# Side-chain replacements in a minibinder against ribosomal RNA large subunit methyltransferase H

A phenylalanine stands out from a helix of the target, ribosomal RNA large subunit methyltransferase H from the Terrabacteria group, and two helices of a 71-residue minibinder gather around its ring. Nothing here has been tested at the bench: all structures and effects on binding are computed predictions.

Target sequence: MLRITIFAVGKLKEQFWKDAVAEYLKRLGGYAKIEVRELPDSNAEKEASALLSALPERGPIILMDIRGKETSSEGLAQKIDNYALNSDSHISFIIGGSDGVTKEVKQRATERISFGPITLPHNLARVVLLEQIYRAFKIIRHEPYHK

Starting binder: SEEEEKEEEERLVKKLRKISRKVIKNPKSSKDAKKAARWVIGMVDFFEADKQPSLEELGFLLKLLDKYKNA

The two are predicted to dock like this:
């Protein structure tokens, strides 16, 4: 089964967001071995150190970046499907802190993507990423959801 | 039908925005209720700007908003 780890800087504090994340993790449990790993919110340099230490040594690392390549839901589905065929089956996503990520983190990333021109609040970005991964699996499996 | 589904999607989007705006404007709403309402609007904005919202997703957002609007 494909493994997906989302490395997110910062802790969700409001129960609303915890409920939203829990719902998507529940839905995704039938498609992938998925988890969210929260890293301490600090300055960009300390956050980078924590990220680089936590990231797996192998497998694709996708950095969520507003300046990254704009990626459609179909595009994300194709990326996930292709990686599952060609990798050790562990995909990592990074959501950096409010100050962004360092050059070292960007260099470690396999690619940088965005879901459009909208700047999302940090906590919303986490929920949007999970929804987009869920949507990607619905596309891969040809299941009703995406239009 | 596809037309019926689109109409229901548009109805749910309007409903989510209406409830959320009412919560935000009401001085009796808690800080948590207002935060939840603002974030529901953010999700709706994202879906409309770049993705077609689904009935499944809009229904989930409504349930979530209903849970927290009276917090």
């Amino acid at each position: 089964m494909l493994r997906i780890t989302i490395f997110a800087v910062g802790k969700l504090k409001e129960q609303f967001w915890k409920d939203a994340v829990a719902e998507y993790l529940k839905r995704l449990g039938g498609y992938a071995k998925i988890e969210v790993r929260e890293l301490p919110d600090s300055n960009a340099e300390k956050e980078a150190s924590a990220l680089l230490s936590a990231l797996p040594e192998r497998g694709p690392i996708i950095l969520m970046d507003i300046r990254g390549k704009e990626t459609s839901s179909e595009g994300l589905a194709q990326k996930i499907d292709n990686y599952a065929l060609n990798s050790d089956s562990h995909i990592s996503f990074i959501i950096g802190g409010s100050d962004g990520v360092t050059k070292e983190v960007k260099q470690r990333a396999t690619e940088r993507i965005s879901f459009g021109p909208i700047t999302l609040p940090h906590n919303l970005a986490r929920v949007v990423l999970l929804e987009q991964i869920y949507r990607a699996f619905k596309i891969i499996r040809h299941e009703p959801y995406h239009k | 039908s596809e037309e019926e589904e689109k109409e229901e999607e548009e109805r749910l989007v309007k409903k989510l925005r209406k409830i959320s705006r009412k919560v935000i404007k009401n001085p009796k709403s808690s800080k948590d209720a207002k935060k939840a309402a603002r974030w529901v609007i953010g999700m709706v904005d994202f879906f409309e700007a770049d993705k077609q919202p689904s009935l499944e997703e809009l229904g989930f957002l409504l349930k979530l908003l209903d849970k927290y609007k009276n917090a």

That phenylalanine is target F16. The site also includes the nonpolar L124, V127 and V128, and a polar region around Y24, R27, E131, R135 and Y145. Each mutant is made from the best design so far, called the incumbent, and compared with it. Replacements always name binder residues.

Mutant 1. A49V changes an alanine in helix 2 that touches target I118. Y68S changes a tyrosine in helix 3 that lies against target Q15, F16 and D19 and hydrogen bonds to D19. Together they are predicted to reduce affinity sharply. No reliable bound arrangement emerges, and the starting design stays. Serine probably cannot cover the surface the ring covers, though A49V may contribute.

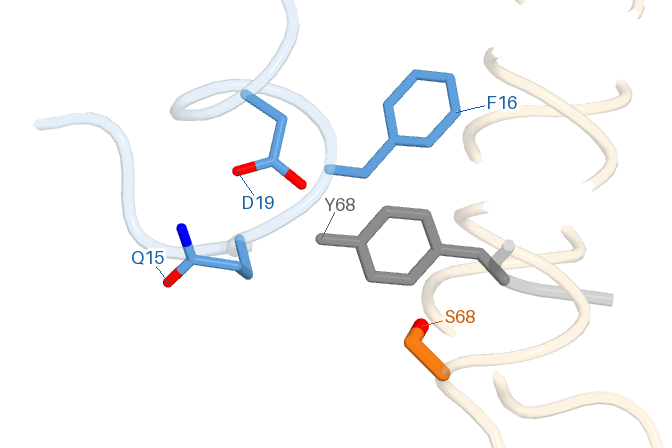
Y68S overlaid on the incumbent's pose near target Q15, F16 and D19, with the old side chain gray, the new one orange and target residues blue. In every panel, a dashed line is a polar contact in that particular model; the text counts only contacts that most of the models share.

Mutant 2. F47H alters a helix 2 ring resting on target E131. E57Y alters a helix 3 glutamate that hydrogen bonds to target Y24 and Y145 and forms a salt bridge with R27. The pair probably impairs binding severely. The binder's placement becomes uncertain, and neither replacement is kept. Putting a bulky, neutral ring where a carboxylate meets several polar partners is one plausible cause.

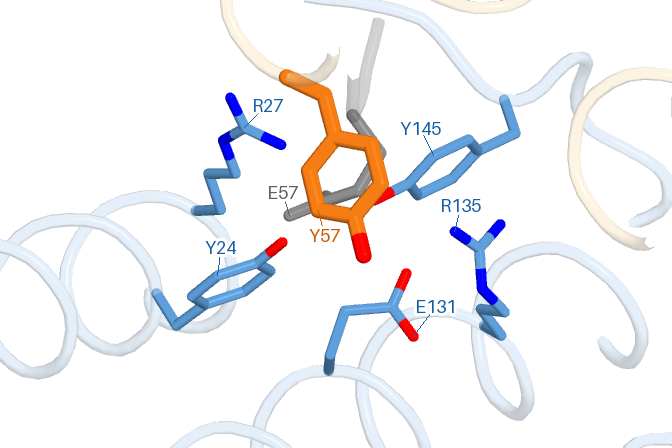
E57Y among target Y24, R27, E131, R135 and Y145.

Mutant 3. Y68K changes only the tyrosine that covers target Q15, F16 and D19. Afterward, the binder is expected to hold the target far more loosely than the incumbent does. It finds no dependable position and is set aside. Lysine could in principle pair with target D19, but a positive charge seems a poor substitute for an aromatic face.

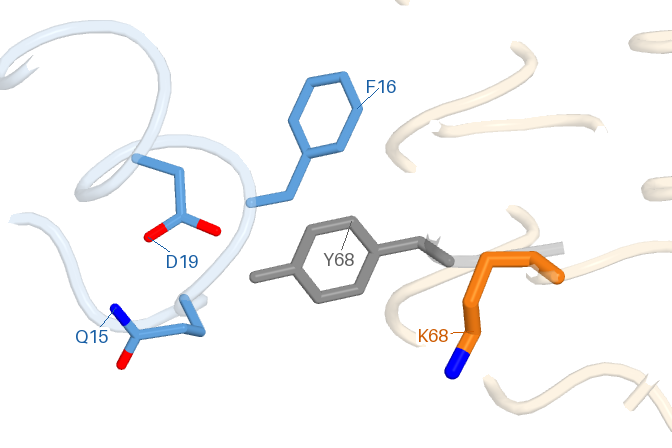
Y68K overlaid on the incumbent's pose, with target Q15, F16 and D19.

Mutant 4. F46R replaces a helix 2 ring touching target F115, V128 and Q132, while E57D shortens the acid that meets target Y24, R27 and Y145. In this model, the pair appears to leave the binder better at binding, and it becomes the incumbent. Of the ring's partners, R46 retains only target V128. D57 preserves the glutamate's polar bonds and adds a salt bridge to target R135, which also gains contact with binder Q52. The shorter acid may fit this polar region more closely, although the two replacements cannot be credited separately.

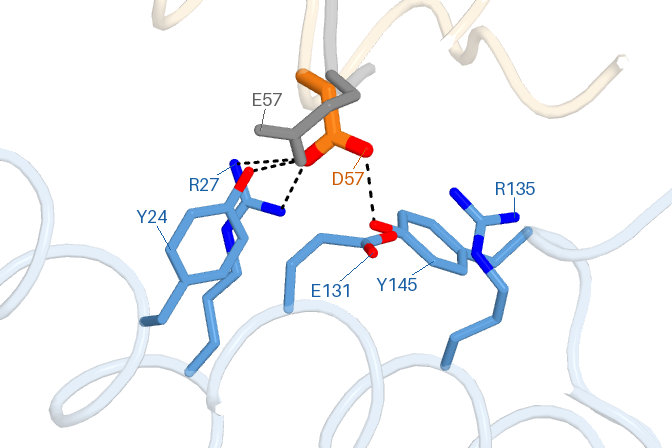
E57D among target Y24, R27, E131, R135 and Y145.

Mutant 5. W39F changes the helix 2 tryptophan that, in the incumbent, sits among target F16, W17, A20, L124 and V127. The substitution is predicted to enhance affinity greatly and is carried forward. F39 touches the same residues, so the contacts alone do not explain the gain. Perhaps the smaller ring settles into this hydrophobic pocket with less strain.

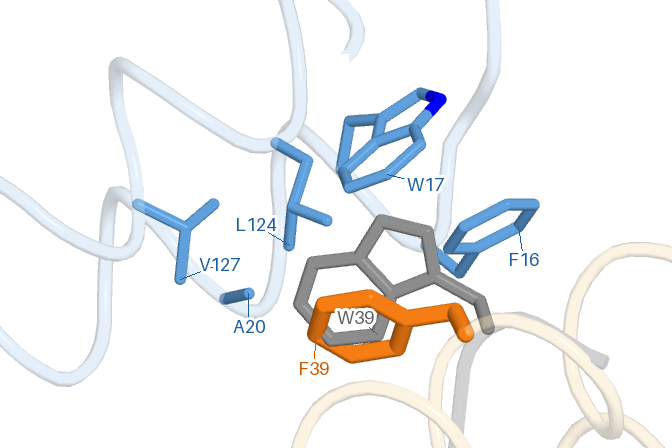
W39F with target F16, W17, A20, L124 and V127.

Mutant 6. E9D shortens a helix 1 acid paired with target K147. K35M replaces a helix 2 lysine that pairs with target E14 and touches F16. The combination probably impairs binding badly and is dropped. D9 has no persistent partner, while M35 leans on target E14 and W17 without a charge to offer. The new packing apparently cannot repay the lost salt bridges.

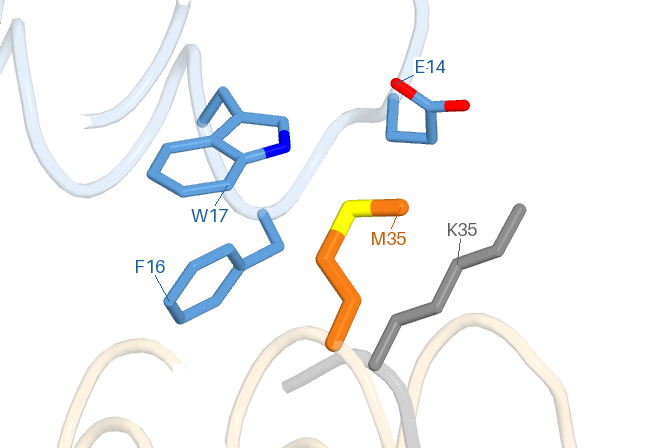
K35M beside target E14, F16 and W17.

Mutant 7. M43F replaces a helix 2 methionine lying on target L124 and V127, and Y68Q replaces the tyrosine at target Q15, F16 and D19. After both, the modelled binder holds on much more loosely than the incumbent, which stays. The complex is too uncertain for new contacts to be read. Glutamine can hydrogen bond but lacks the ring, and a rigid F43 might also crowd its neighbors.

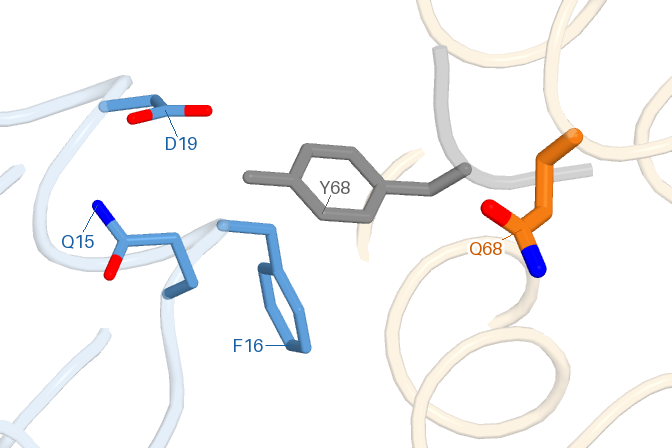
Y68Q superimposed on the incumbent's pose near target Q15, F16 and D19.

Mutant 8. Y68V puts a branched, nonpolar side chain where tyrosine meets target Q15, F16 and D19. In this model, it appears to leave the binder far worse at binding and is discarded. No trustworthy docking results. Hydrophobicity alone seems insufficient here, since valine has neither the reach of tyrosine nor its hydroxyl.

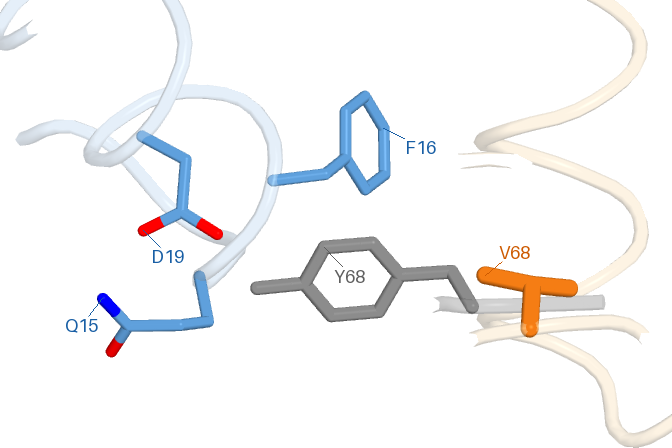
Y68V overlaid on the incumbent's pose beside target Q15, F16 and D19.

Mutant 9. K67E reverses the charge of a helix 3 lysine that forms a salt bridge with target D19. The substitution greatly reduces predicted affinity. The binder has no well-defined seat on the target, and K67 is retained. The likely reason is that attraction to target D19 turns into repulsion, at the same acid that accepts the hydrogen bond from binder Y68.

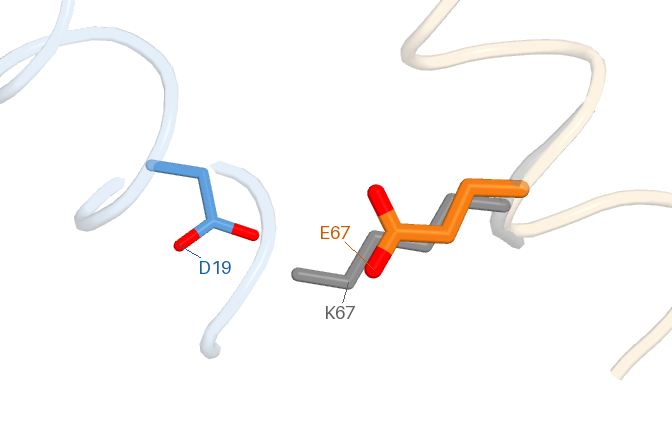
K67E with target D19.

Mutant 10. F47W enlarges the ring on target E131. E56P replaces a helix 3 glutamate that pairs with target R27, hydrogen bonds to Y134 and touches Y145. Together they probably impair binding heavily, and neither is kept. W47 gains a hydrogen bond to target E131, but P56 preserves only a backbone hydrogen bond to target R27. Losing the glutamate's side-chain interactions plausibly outweighs the gain.

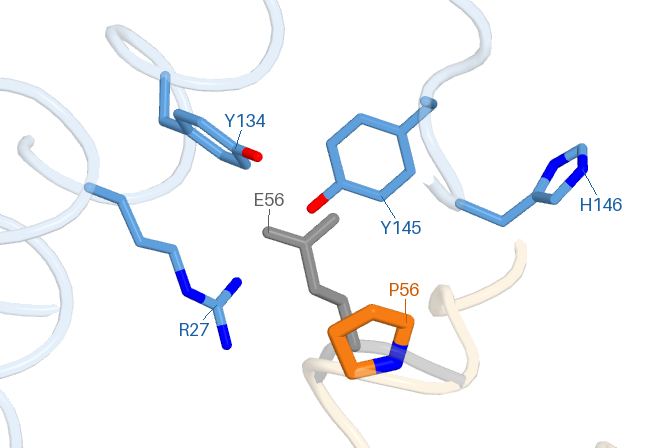
E56P near target R27, Y134, Y145 and H146.

Mutant 11. A36V enlarges a helix 2 alanine touching target F16, and R46F restores phenylalanine where arginine touches target V128. The binder is then expected to hold on about as tightly as the incumbent, which keeps its place. V36 still meets target F16, and F46 regains target F115 and Q132. Extra contact evidently need not improve a prediction. Both positions may be tolerant, or their effects may cancel.

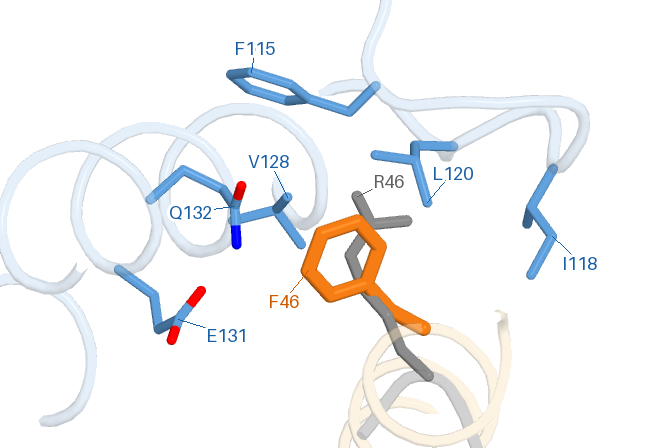
R46F among target F115, I118, L120, V128, E131 and Q132.

Mutant 12. D57N neutralizes the aspartate paired with target R27 and R135, while Y68N replaces the ring on target Q15, F16 and D19. In this model, the binder appears much worse at binding, and the mutant is rejected. Its bound geometry is unresolved. An amide cannot form the aspartate's salt bridges, but mutants 3 and 8 suggest that losing Y68 could be enough by itself.

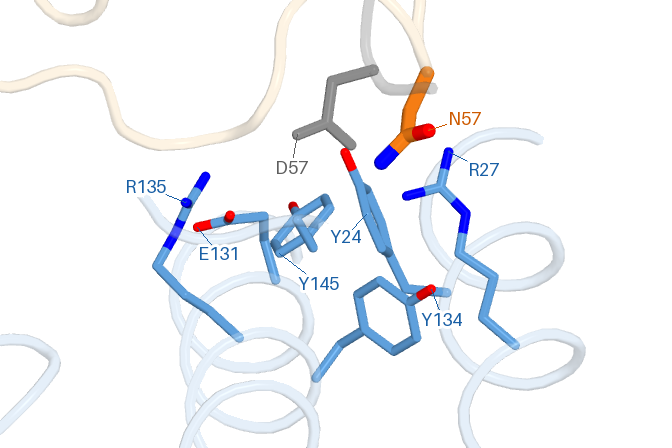
D57N overlaid on the incumbent's pose, with target Y24, R27, R135 and Y145.

Mutant 13. R46F, at the arginine touching target V128, now accompanies Y68G, which removes the side chain facing target Q15, F16 and D19. The substitutions are computed to reduce affinity steeply and are not retained. F46 again reaches target F115, V128 and Q132, whereas G68 makes no lasting contact. Since R46F is tolerated in mutant 11, suspicion falls on the glycine, which gives up the ring and may loosen its helix.

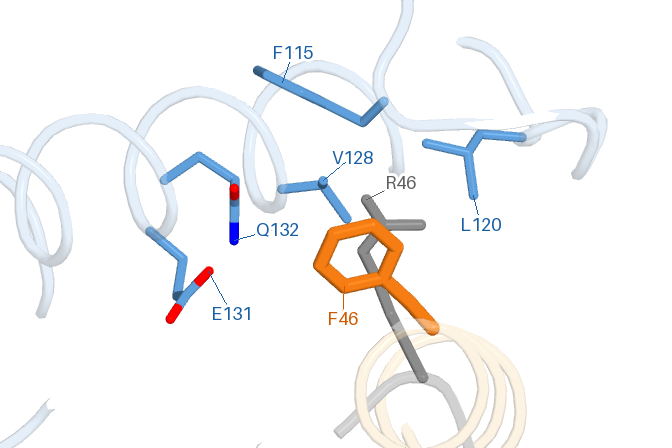
R46F with target F115, L120, V128, E131 and Q132.

Mutant 14. M43G removes the side chain on target L124 and V127. Q52R changes a loop glutamine that touches target R135 and H146 and makes a backbone hydrogen bond with R135. The pair probably weakens binding greatly, so the incumbent stands. G43 loses steady contact, R52 lies against target K147, and binder D57 loses its salt bridge to target R135. Both a packing gap and a disturbed polar network may contribute.

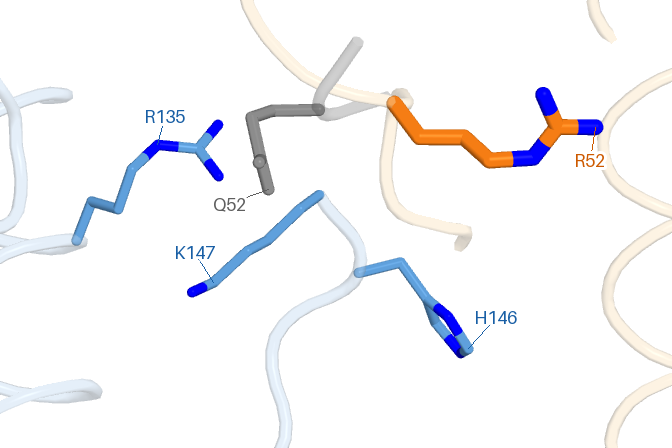
Q52R beside target R135, H146 and K147.

Mutant 15. F39V shrinks the residue set among target F16, W17, A20, L124 and V127, and D57Y replaces the acid bridging target R27 and R135. After these, the binder's predicted hold is far looser than the incumbent's. It cannot be placed with confidence, and both replacements are dropped. Valine may underfill the hydrophobic pocket, while tyrosine may crowd the polar region and leave its arginines without that acid.

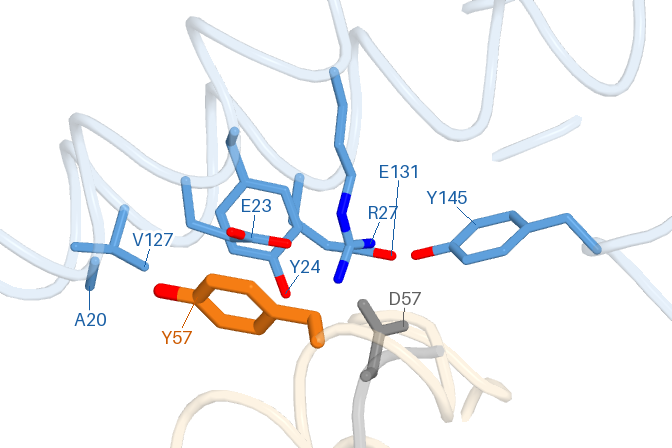
D57Y superimposed on the incumbent's pose near target Y24, R27, E131 and Y145.

Mutant 16. F60N replaces a helix 3 ring lying across target A20 and E23. In this model, it appears to make the binder far worse at binding. No convincing complex forms, and F60 stays. The ring probably shields the target's alanine and the nonpolar stem of its glutamate, which a small, polar amide would do poorly.

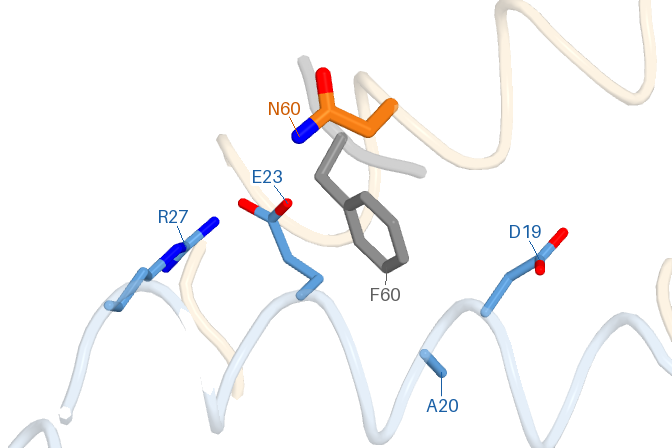
F60N overlaid on the incumbent's pose, with target D19, A20, E23 and R27.

Mutant 17. D32I replaces a helix 2 aspartate close to the likewise negative target E14. D50N neutralizes another in the same helix that has no regular partner on the target. The substitutions are predicted to enhance affinity, giving a new incumbent. I32 only grazes target E14 and F16, and N50 remains unengaged. Relief of charge repulsion is a likelier explanation than new packing, though neither replacement is tested alone.

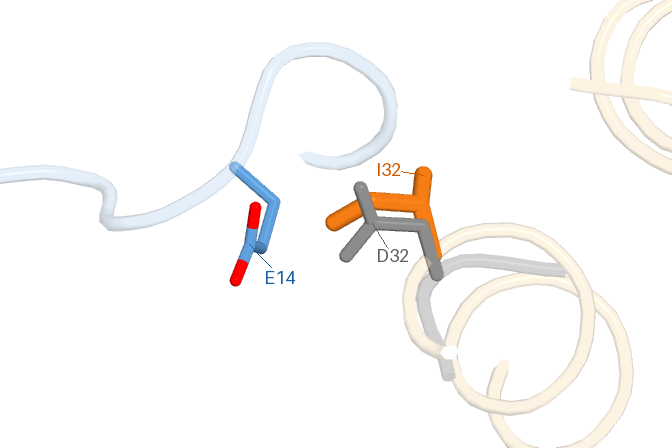
D32I beside target E14.

Mutant 18. D57Y replaces the acid bonded to target Y24, R27, R135 and Y145, and F60N replaces the ring on target A20 and E23. The combination probably impairs binding severely and is discarded. The prediction settles on no credible arrangement. F60N is already damaging alone in mutant 16, and removing the carboxylate presumably strips further support from helix 3.

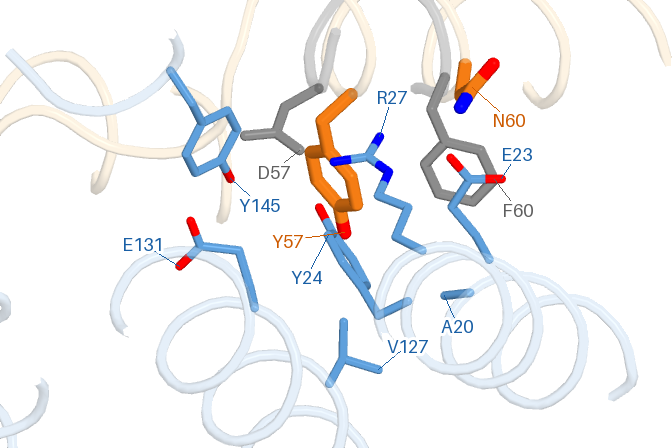
D57Y and F60N overlaid on the incumbent's pose near target A20, E23, Y24, R27 and Y145.

Mutant 19. E9W replaces the glutamate paired with target K147, and K67H replaces the lysine paired with target D19. Afterward, the binder is expected to hold on much more loosely than the incumbent, which is kept. W9 rests against target K147, H67 has no stable contact, and the binder's loop loses backbone hydrogen bonds with target R135 and K147. As in mutant 6, largely neutral side chains seem unable to stand in for the charge pairs.

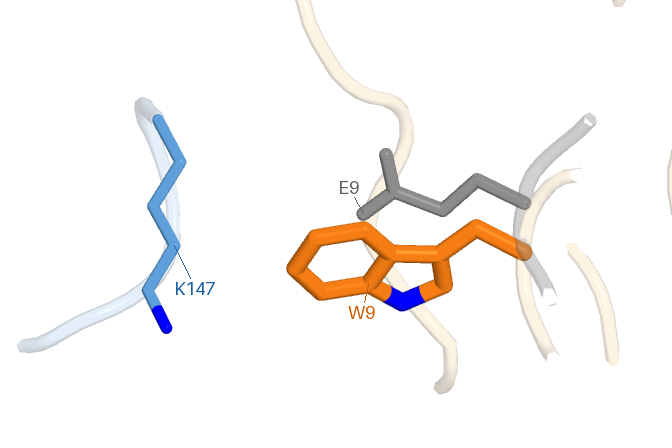
E9W beside target K147.

The best design overall is mutant 17, which carries D32I, W39F, F46R, D50N and E57D. Its interface is modelled with confidence, and its predicted binding is far better than that of the starting design.

Final binder: SEEEEKEEEERLVKKLRKISRKVIKNPKSSKIAKKAARFVIGMVDRFEANKQPSLEDLGFLLKLLDKYKNA

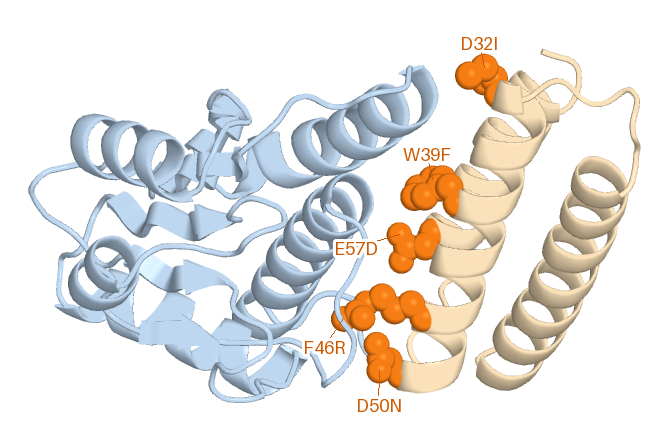
The final complex, with the target pale blue, the binder pale orange and side chains that differ from the start as orange spheres.

The predictions favor a binder that covers target F16 and the adjoining surface with well-fitted aromatic rings. Phenylalanine is preferred to tryptophan at binder position 39, phenylalanine suits position 60, and tyrosine at 68 supplies both packing and a hydrogen bond to target D19. Lysine at 67 complements that same acid. These preferences rest on single replacements and are the best supported.

Evidence from paired replacements is less direct. It favors methionine at 43 against target L124 and V127, glutamate at 56 and aspartate at 57 for the target's arginines and tyrosines, and glutamine at 52 beside target R135. It also favors binder E9 and K35 opposite target K147 and E14, and neutral residues at 32 and 50, while positions 36 and 46 appear to allow some choice. The models argue against placing acids next to target E14 or D19, exchanging the rings at 39, 60 or 68 for nonaromatic side chains, and giving up salt bridges for packing alone.